Nanobody swaps against a Cuscuta ACB domain

The nanobody covers a mostly helical surface of an ACB domain-containing protein from Cuscuta sect. Cleistogrammica, where charged and hydrophobic side chains lie close together. All structures here are computed, as is each verdict on whether a swap strengthens, weakens or maintains binding.

Target sequence: MGLKEEFEEHAAKAKLLPESTPNEDQLILYGLYKQATVGKVNTDRPGIFSMKERAKWDAWKAVEGKTKDEAMNDYITKVKALHETATSS

Starting nanobody: DVQLQASGGGSVQAGGSLRLSCVASQNVSRFIVLGWYRQVPGSQRERVALILVGNIEYAGSVEGRFTISRDNAKNSIYLQMNNLKPEDSAVYYCRAKLAPDYWGQGTQVTVSS

Here is the predicted structure of the unmutated complex.
């Protein structure tokens, strides 16, 4: 199956992760998703009154060195790992 | 592939200080999580300090005593540990996390009363 199709499948599966998923892992998924679908950050960093949005932007900025295909692969790997952790505890 | 080399551990009396270093083989700014964890035998590895994309978080037991920092030019992260206590004795591991999760080999910290 193609990479983009597998990416989209795991994006849907990511919505099924429990609310107990660590914030750090949620930020990792957010940054990789934005890099995979948009590419490099194309907005200004949010202001200090929007700390949650700043953290999300920073997560996206952190992965801007990856190609879209690399971000898709990393995203898929991360979603699989998080689901395995959620089911084995 | 990313290699992490932890150093700076050792023995110190209670109240003393140590500075841990962790050198990465790649630019540390490429990771969403950079941090230090610690483990005593028989226990799970516990979070000590994290840099989470522009935010710094500490375990409550170390807040005010430990400071995490990074130096992007040297591909390094640091943990400054002040006012050390015997309960801080552990192997300290650095971590760089994205999709693959990378750990250093650990550095022993021993605090004598």
């Amino acid at each position: 199956m193609g990479l983009k199709e597998e990416f989209e499948e795991h994006a849907a599966k990511a919505k099924l992760l429990p609310e107990s998923t660590p914030n750090e892992d949620q930020l990792i998924l957010y940054g990789l998703y934005k890099q995979a679908t948009v590419g490099k950050v194309n907005t200004d960093r949010p202001g200090i009154f929007s700390m949650k949005e700043r953290a999300k932007w920073d997560a996206w900025k952190a992965v801007e060195g990856k190609t879209k295909d690399e971000a898709m692969n990393d995203y898929i790997t991360k979603v699989k790992a998080l689901h395995e952790t959620a089911t084995s505890s | 592939d990313v290699q992490l080399q932890a150093s700076g551990g050792g023995s110190v009396q209670a109240g003393g200080s140590l500075r841990l270093s962790c050198v990465a083989s790649q630019n540390v700014s490429r990771f969403i999580v950079l941090g230090w964890y610690r483990q005593v035998p028989g226990s799970q590895r516990e979070r000590v300090a994290l840099i989470l994309v522009g935010n710094i978080e500490y375990a409550g037991s170390v807040e005010g005593r430990f400071t995490i920092s990074r130096d992007n030019a040297k591909n390094s992260i640091y943990l400054q540990m002040n006012n050390l206590k015997p309960e801080d004795s552990a192997v300290y591991y650095c971590r760089a996390k994205l999709a693959p999760d990378y750990w250093g080999q650990g550095t022993q910290v021993t605090v004598s009363s």

Residues are numbered sequentially along each chain, not by an antibody scheme. Every swap is made in the nanobody, on the best design so far, and the mutant is compared with that design.

1. Q: Is the S29V mutant predicted to bind less or more avidly than the starting design? A: Less avidly. Ser29 in CDR1 only grazes the target's Ala62, and the valine mutant has no reliable placement. So faint a contact does not explain the loss.

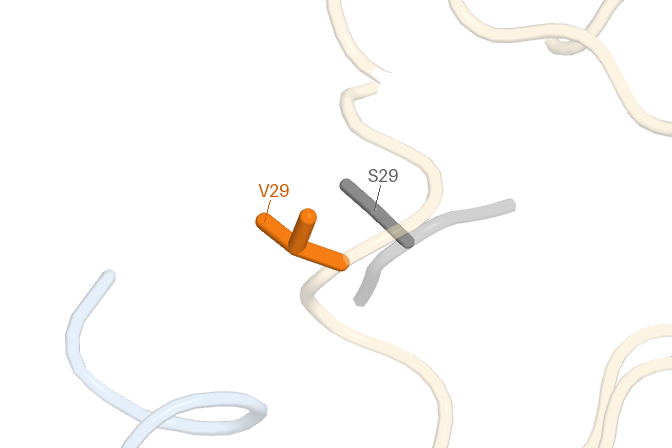
S29V, with no target residue near enough to draw; close-ups show old side chains in gray, new ones in orange and target residues in blue. The close-ups each come from a single predicted structure, whose polar contacts are dashed; the discussion ignores those that don't recur across predictions.

2. Q: Does K97R improve predicted binding? A: No, it binds worse. Lys97 in CDR3 forms salt bridges with the target's Glu24 and Asp25 and rests against Ile28, near the like-charged Lys78. Arginine keeps the charge but leaves the pose uncertain, so its broader tip may fit poorly.

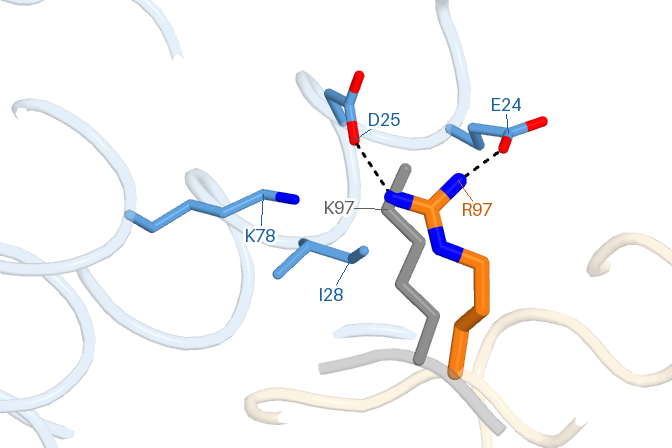
K97R beside the target's Glu24, Asp25, Ile28 and Lys78.

3. Q: Is predicted binding worse or better with R95P? A: Neither; about the same. Proline gives up the salt bridge from CDR3's Arg95 to the target's Glu24, but the nanobody's Tyr37 gains a hydrogen bond and Arg47 a salt bridge to that glutamate. Its Val33 reaches the target's Ile28, while Lys97 loses Glu24 and Ile28, and Leu98 loses Val63. These shifts seem to cancel, and Arg95 stays.

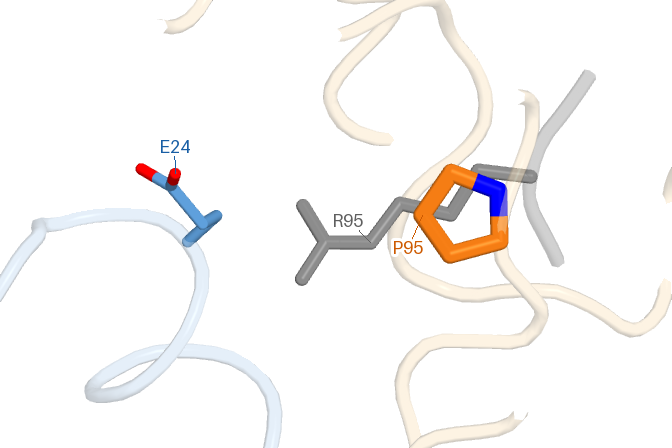
R95P beside the target's Glu24.

4. Q: Should the R30I mutant bind less or more avidly, as modelled? A: Less avidly. Arg30 in CDR1 just brushes the target's Ala62, and isoleucine yields no dependable pose. A branched hydrophobic side chain may have little to bury itself against here.

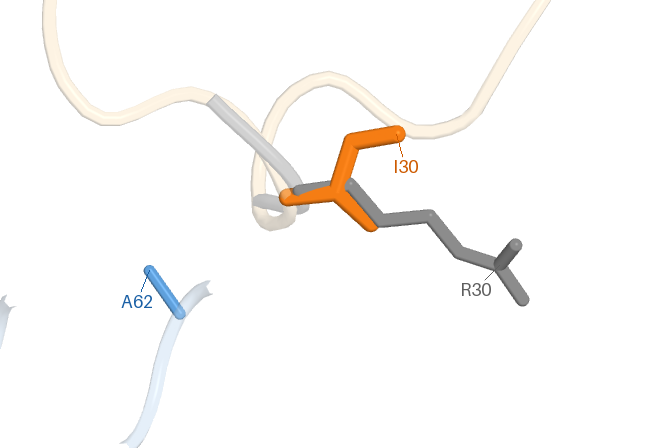
R30I overlaid on the earlier pose, with the target's Ala62.

5. Q: Does V53W raise the computed affinity? A: No, it lowers it. Val53 in CDR2 lies against the target's Asp58 and Ala59. The tryptophan mutant cannot be placed with confidence, probably because its rings need more room than this helix face allows.

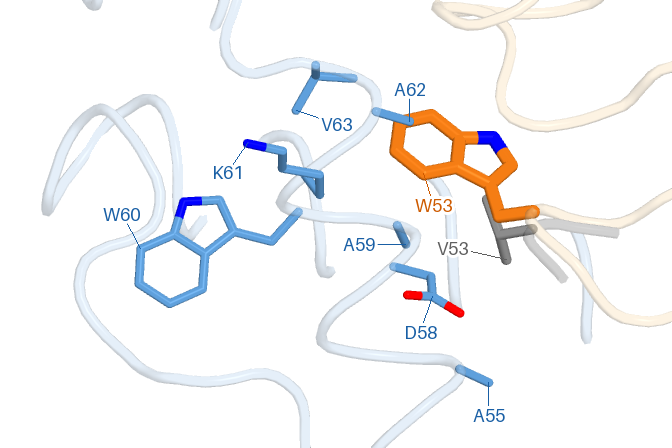
V53W overlaid on the earlier pose, with target residues including Asp58, Ala59 and Ala62.

6. Q: Is modelled binding worse or better with R30Y? A: Worse. An aromatic ring replaces the arginine that skims the target's Ala62, and the pose becomes doubtful. As with isoleucine, hydrophobic bulk seems unsuited to this edge.

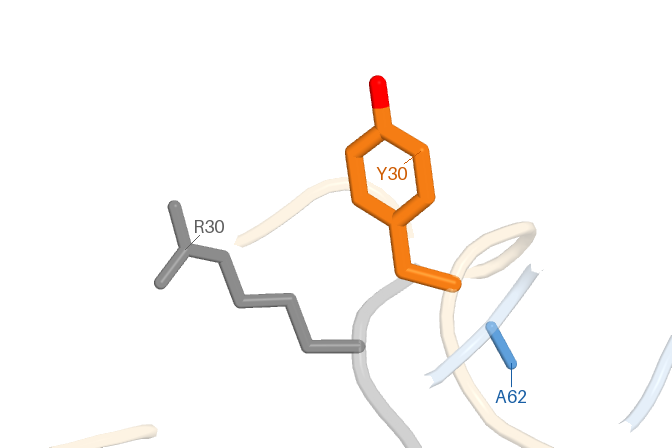
R30Y beside the target's Ala62.

7. Q: Is the N55V mutant expected to bind less or more avidly? A: Less avidly. Asn55 in CDR2 makes only glancing contact with the target's Met51, and valine gives no trustworthy pose. This peripheral position may prefer a polar side chain.

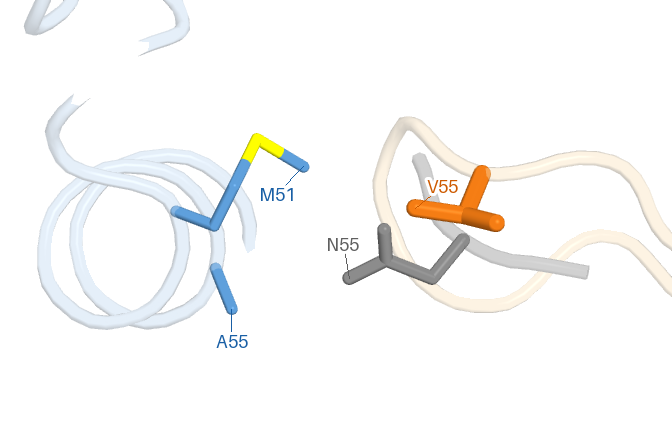
N55V beside the target's Met51 and Ala55.

8. Q: Do V53R and L98M together improve predicted binding? A: No, the mutant binds worse. Val53 sits against the target's Asp58 and Ala59, and CDR3's Leu98 against Val63 and Lys66. Both swaps lengthen a packed side chain, and no clear pose emerges, but neither can be blamed alone.

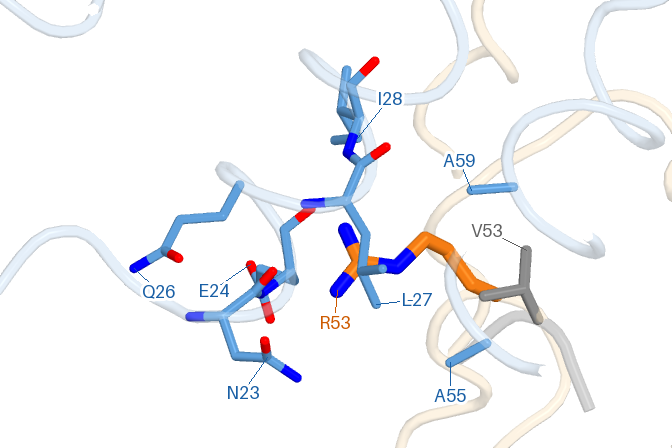
V53R overlaid on the earlier pose, with target residues including Glu24, Leu27, Ile28 and Ala59.

9. Q: Is computed binding worse or better with L52T? A: Worse. Leu52 in CDR2 nestles against the target's Glu24 and Leu27. Threonine, shorter and more polar, leaves the placement unsettled, perhaps because it cannot fill that space as leucine does.

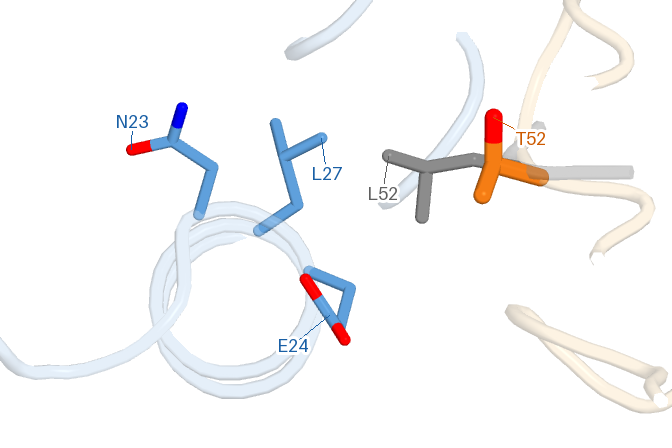
L52T beside the target's Asn23, Glu24 and Leu27.

10. Q: Is the R30G mutant predicted to bind less or more avidly? A: More avidly. Glycine grazes the target's Ala62 just as arginine does, so contacts do not explain the gain. Shedding bulk or freeing the CDR1 backbone may help, which would fit the isoleucine and tyrosine results. This mutant becomes the best design so far.

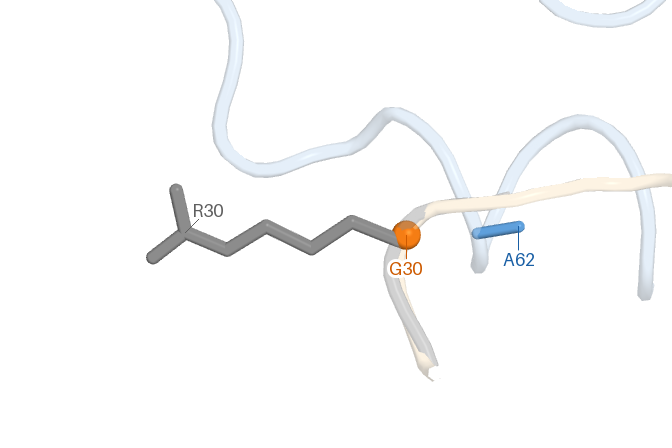
R30G beside the target's Ala62.

11. Q: Do G54N and P100G together raise the expected affinity? A: Yes, it goes up. In CDR2, Gly54 scarcely meets the target's Asp58, whereas asparagine's amide can donate to a carboxylate, and Asn54 hydrogen bonds to it. Position 100 in CDR3 makes no lasting contact before or after, though glycine may loosen the loop. Either swap could be responsible, and both carry forward.

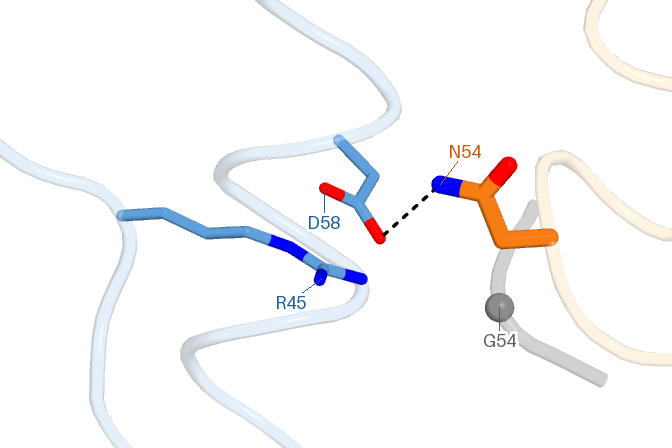
G54N beside the target's Arg45 and Asp58.

12. Q: Is predicted binding worse or better with L98T? A: Far worse. Leu98 now lies against the target's Ile28 and Val63, and the threonine mutant finds no convincing pose. A short side chain bearing a hydroxyl probably covers this hydrophobic patch poorly.

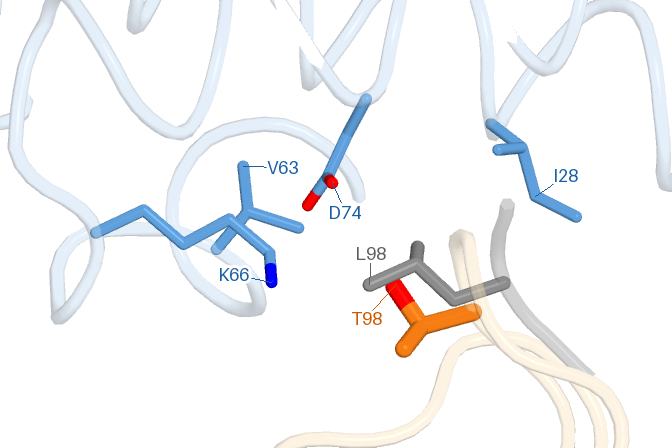
L98T beside the target's Ile28, Val63, Lys66 and Asp74.

13. Q: Should the I32W mutant bind less or more avidly, as modelled? A: Far less avidly. Ile32 in CDR1 fits against the target's Ile28 and Ala59. Tryptophan is also hydrophobic, yet gives no reliable pose, suggesting that the space is too tight for it.

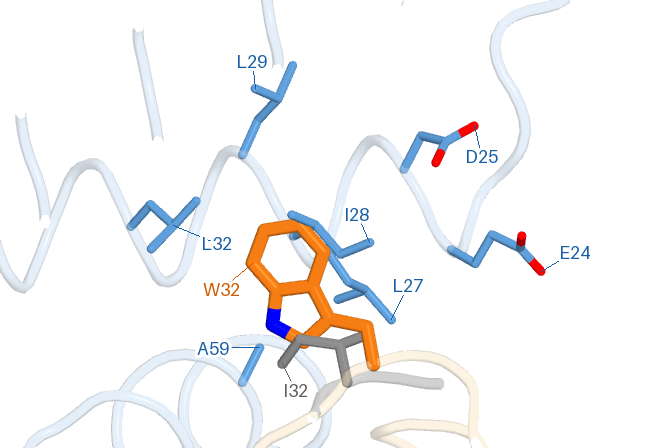
I32W overlaid on the earlier pose, with target residues including Leu27, Ile28, Leu32 and Ala59.

14. Q: Does K97R, made on the current best design, improve predicted binding? A: No, it binds far worse. Lys97 still pairs with the target's Glu24 and Asp25 and leans on Ile28, and arginine again leaves the pose in doubt. The repeat suggests that lysine's shape matters as well as its charge.

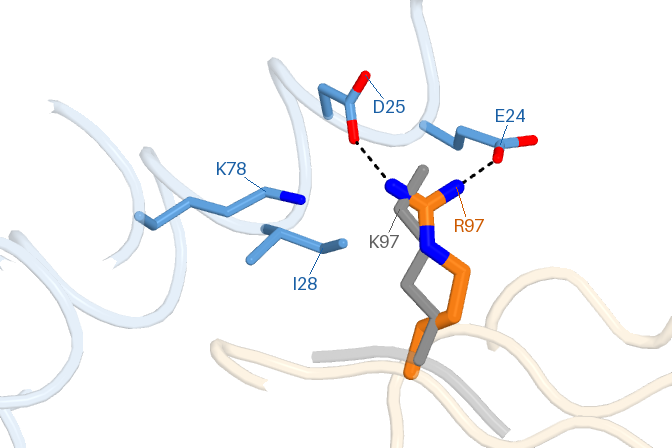
K97R with the target's Glu24, Asp25, Ile28 and Lys78.

15. Q: Is computed binding worse or better with V53A? A: Better. Alanine keeps valine's contact with the target's Asp58 but lets go of Ala59. The nanobody's Ile32 gains the target's Val63, while Asn54 loses its hydrogen bond to Asp58. Less bulk may let the hydrophobic contacts settle, consistent with the poorer tryptophan and arginine mutants. This is now the best design so far.

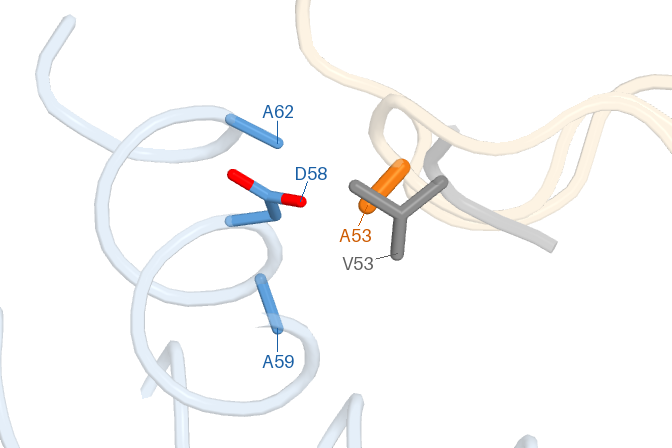
V53A beside the target's Asp58, Ala59 and Ala62.

16. Q: Is the N55R mutant expected to bind less or more avidly? A: About equally. Asn55 now brushes the target's Asp58, but arginine forms no persistent contact despite its opposite charge. Elsewhere, the nanobody's Lys97 adds packing against the target's Glu24. Position 55 seems to tolerate another polar residue without benefit, and Asn55 stays.

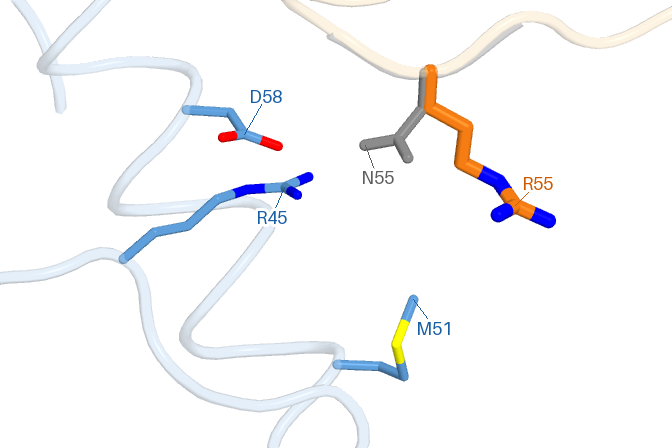
N55R beside the target's Arg45, Met51 and Asp58.

17. Q: Does L52Y improve modelled binding? A: No, it binds far worse. Leu52 still rests on the target's Glu24 and Leu27, and the tyrosine mutant has no secure placement. With smaller threonine also losing, the site appears to suit leucine's size and nonpolar character.

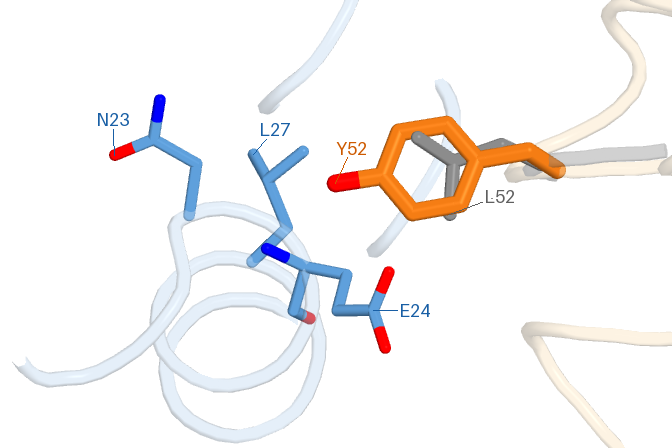
L52Y beside the target's Asn23, Glu24 and Leu27.

The best design overall is mutant 15, carrying R30G, V53A, G54N and P100G. It is predicted to bind far better than the start, with a confidently modelled interface.

Final nanobody: DVQLQASGGGSVQAGGSLRLSCVASQNVSGFIVLGWYRQVPGSQRERVALILANNIEYAGSVEGRFTISRDNAKNSIYLQMNNLKPEDSAVYYCRAKLAGDYWGQGTQVTVSS

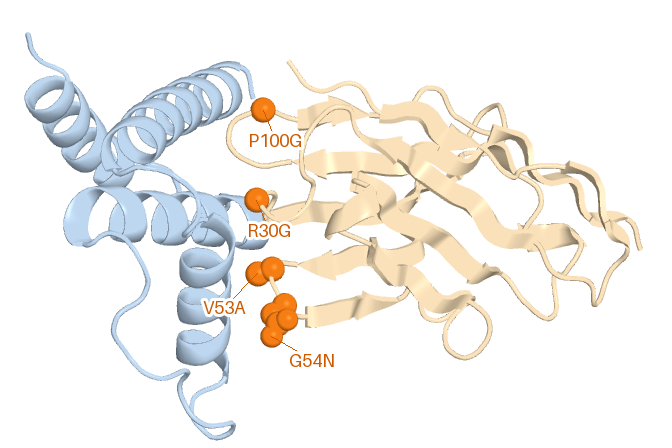
The final complex, with the target pale blue, the nanobody pale orange and side chains that differ from the start as orange spheres.

For this target, the predictions favor medium-sized aliphatic side chains on its hydrophobic patch: the nanobody's Ile32 against Ile28, Ala59 and Val63, Leu52 against Glu24 and Leu27, and Leu98 against Ile28, Leu32 and Val63. They also favor positive charge around the target's Glu24 and Asp25. The nanobody's Lys97 pairs with both, while Arg95, which appears replaceable, and the framework's Arg47 pair with Glu24. Its Val33 adds packing on Glu24, and Ala99 on Asp74 and Thr77.

Small residues are favored at nanobody position 30, near the target's Ala62, and position 53, against Asp58. Asn54 also rests on Asp58, but its contribution is not separated from that of Gly100. The predictions argue against large aromatics at 30, 32, 52 and 53, threonine at 52 or 98, isoleucine at 30, valine at 29 or 55, and arginine in place of Lys97.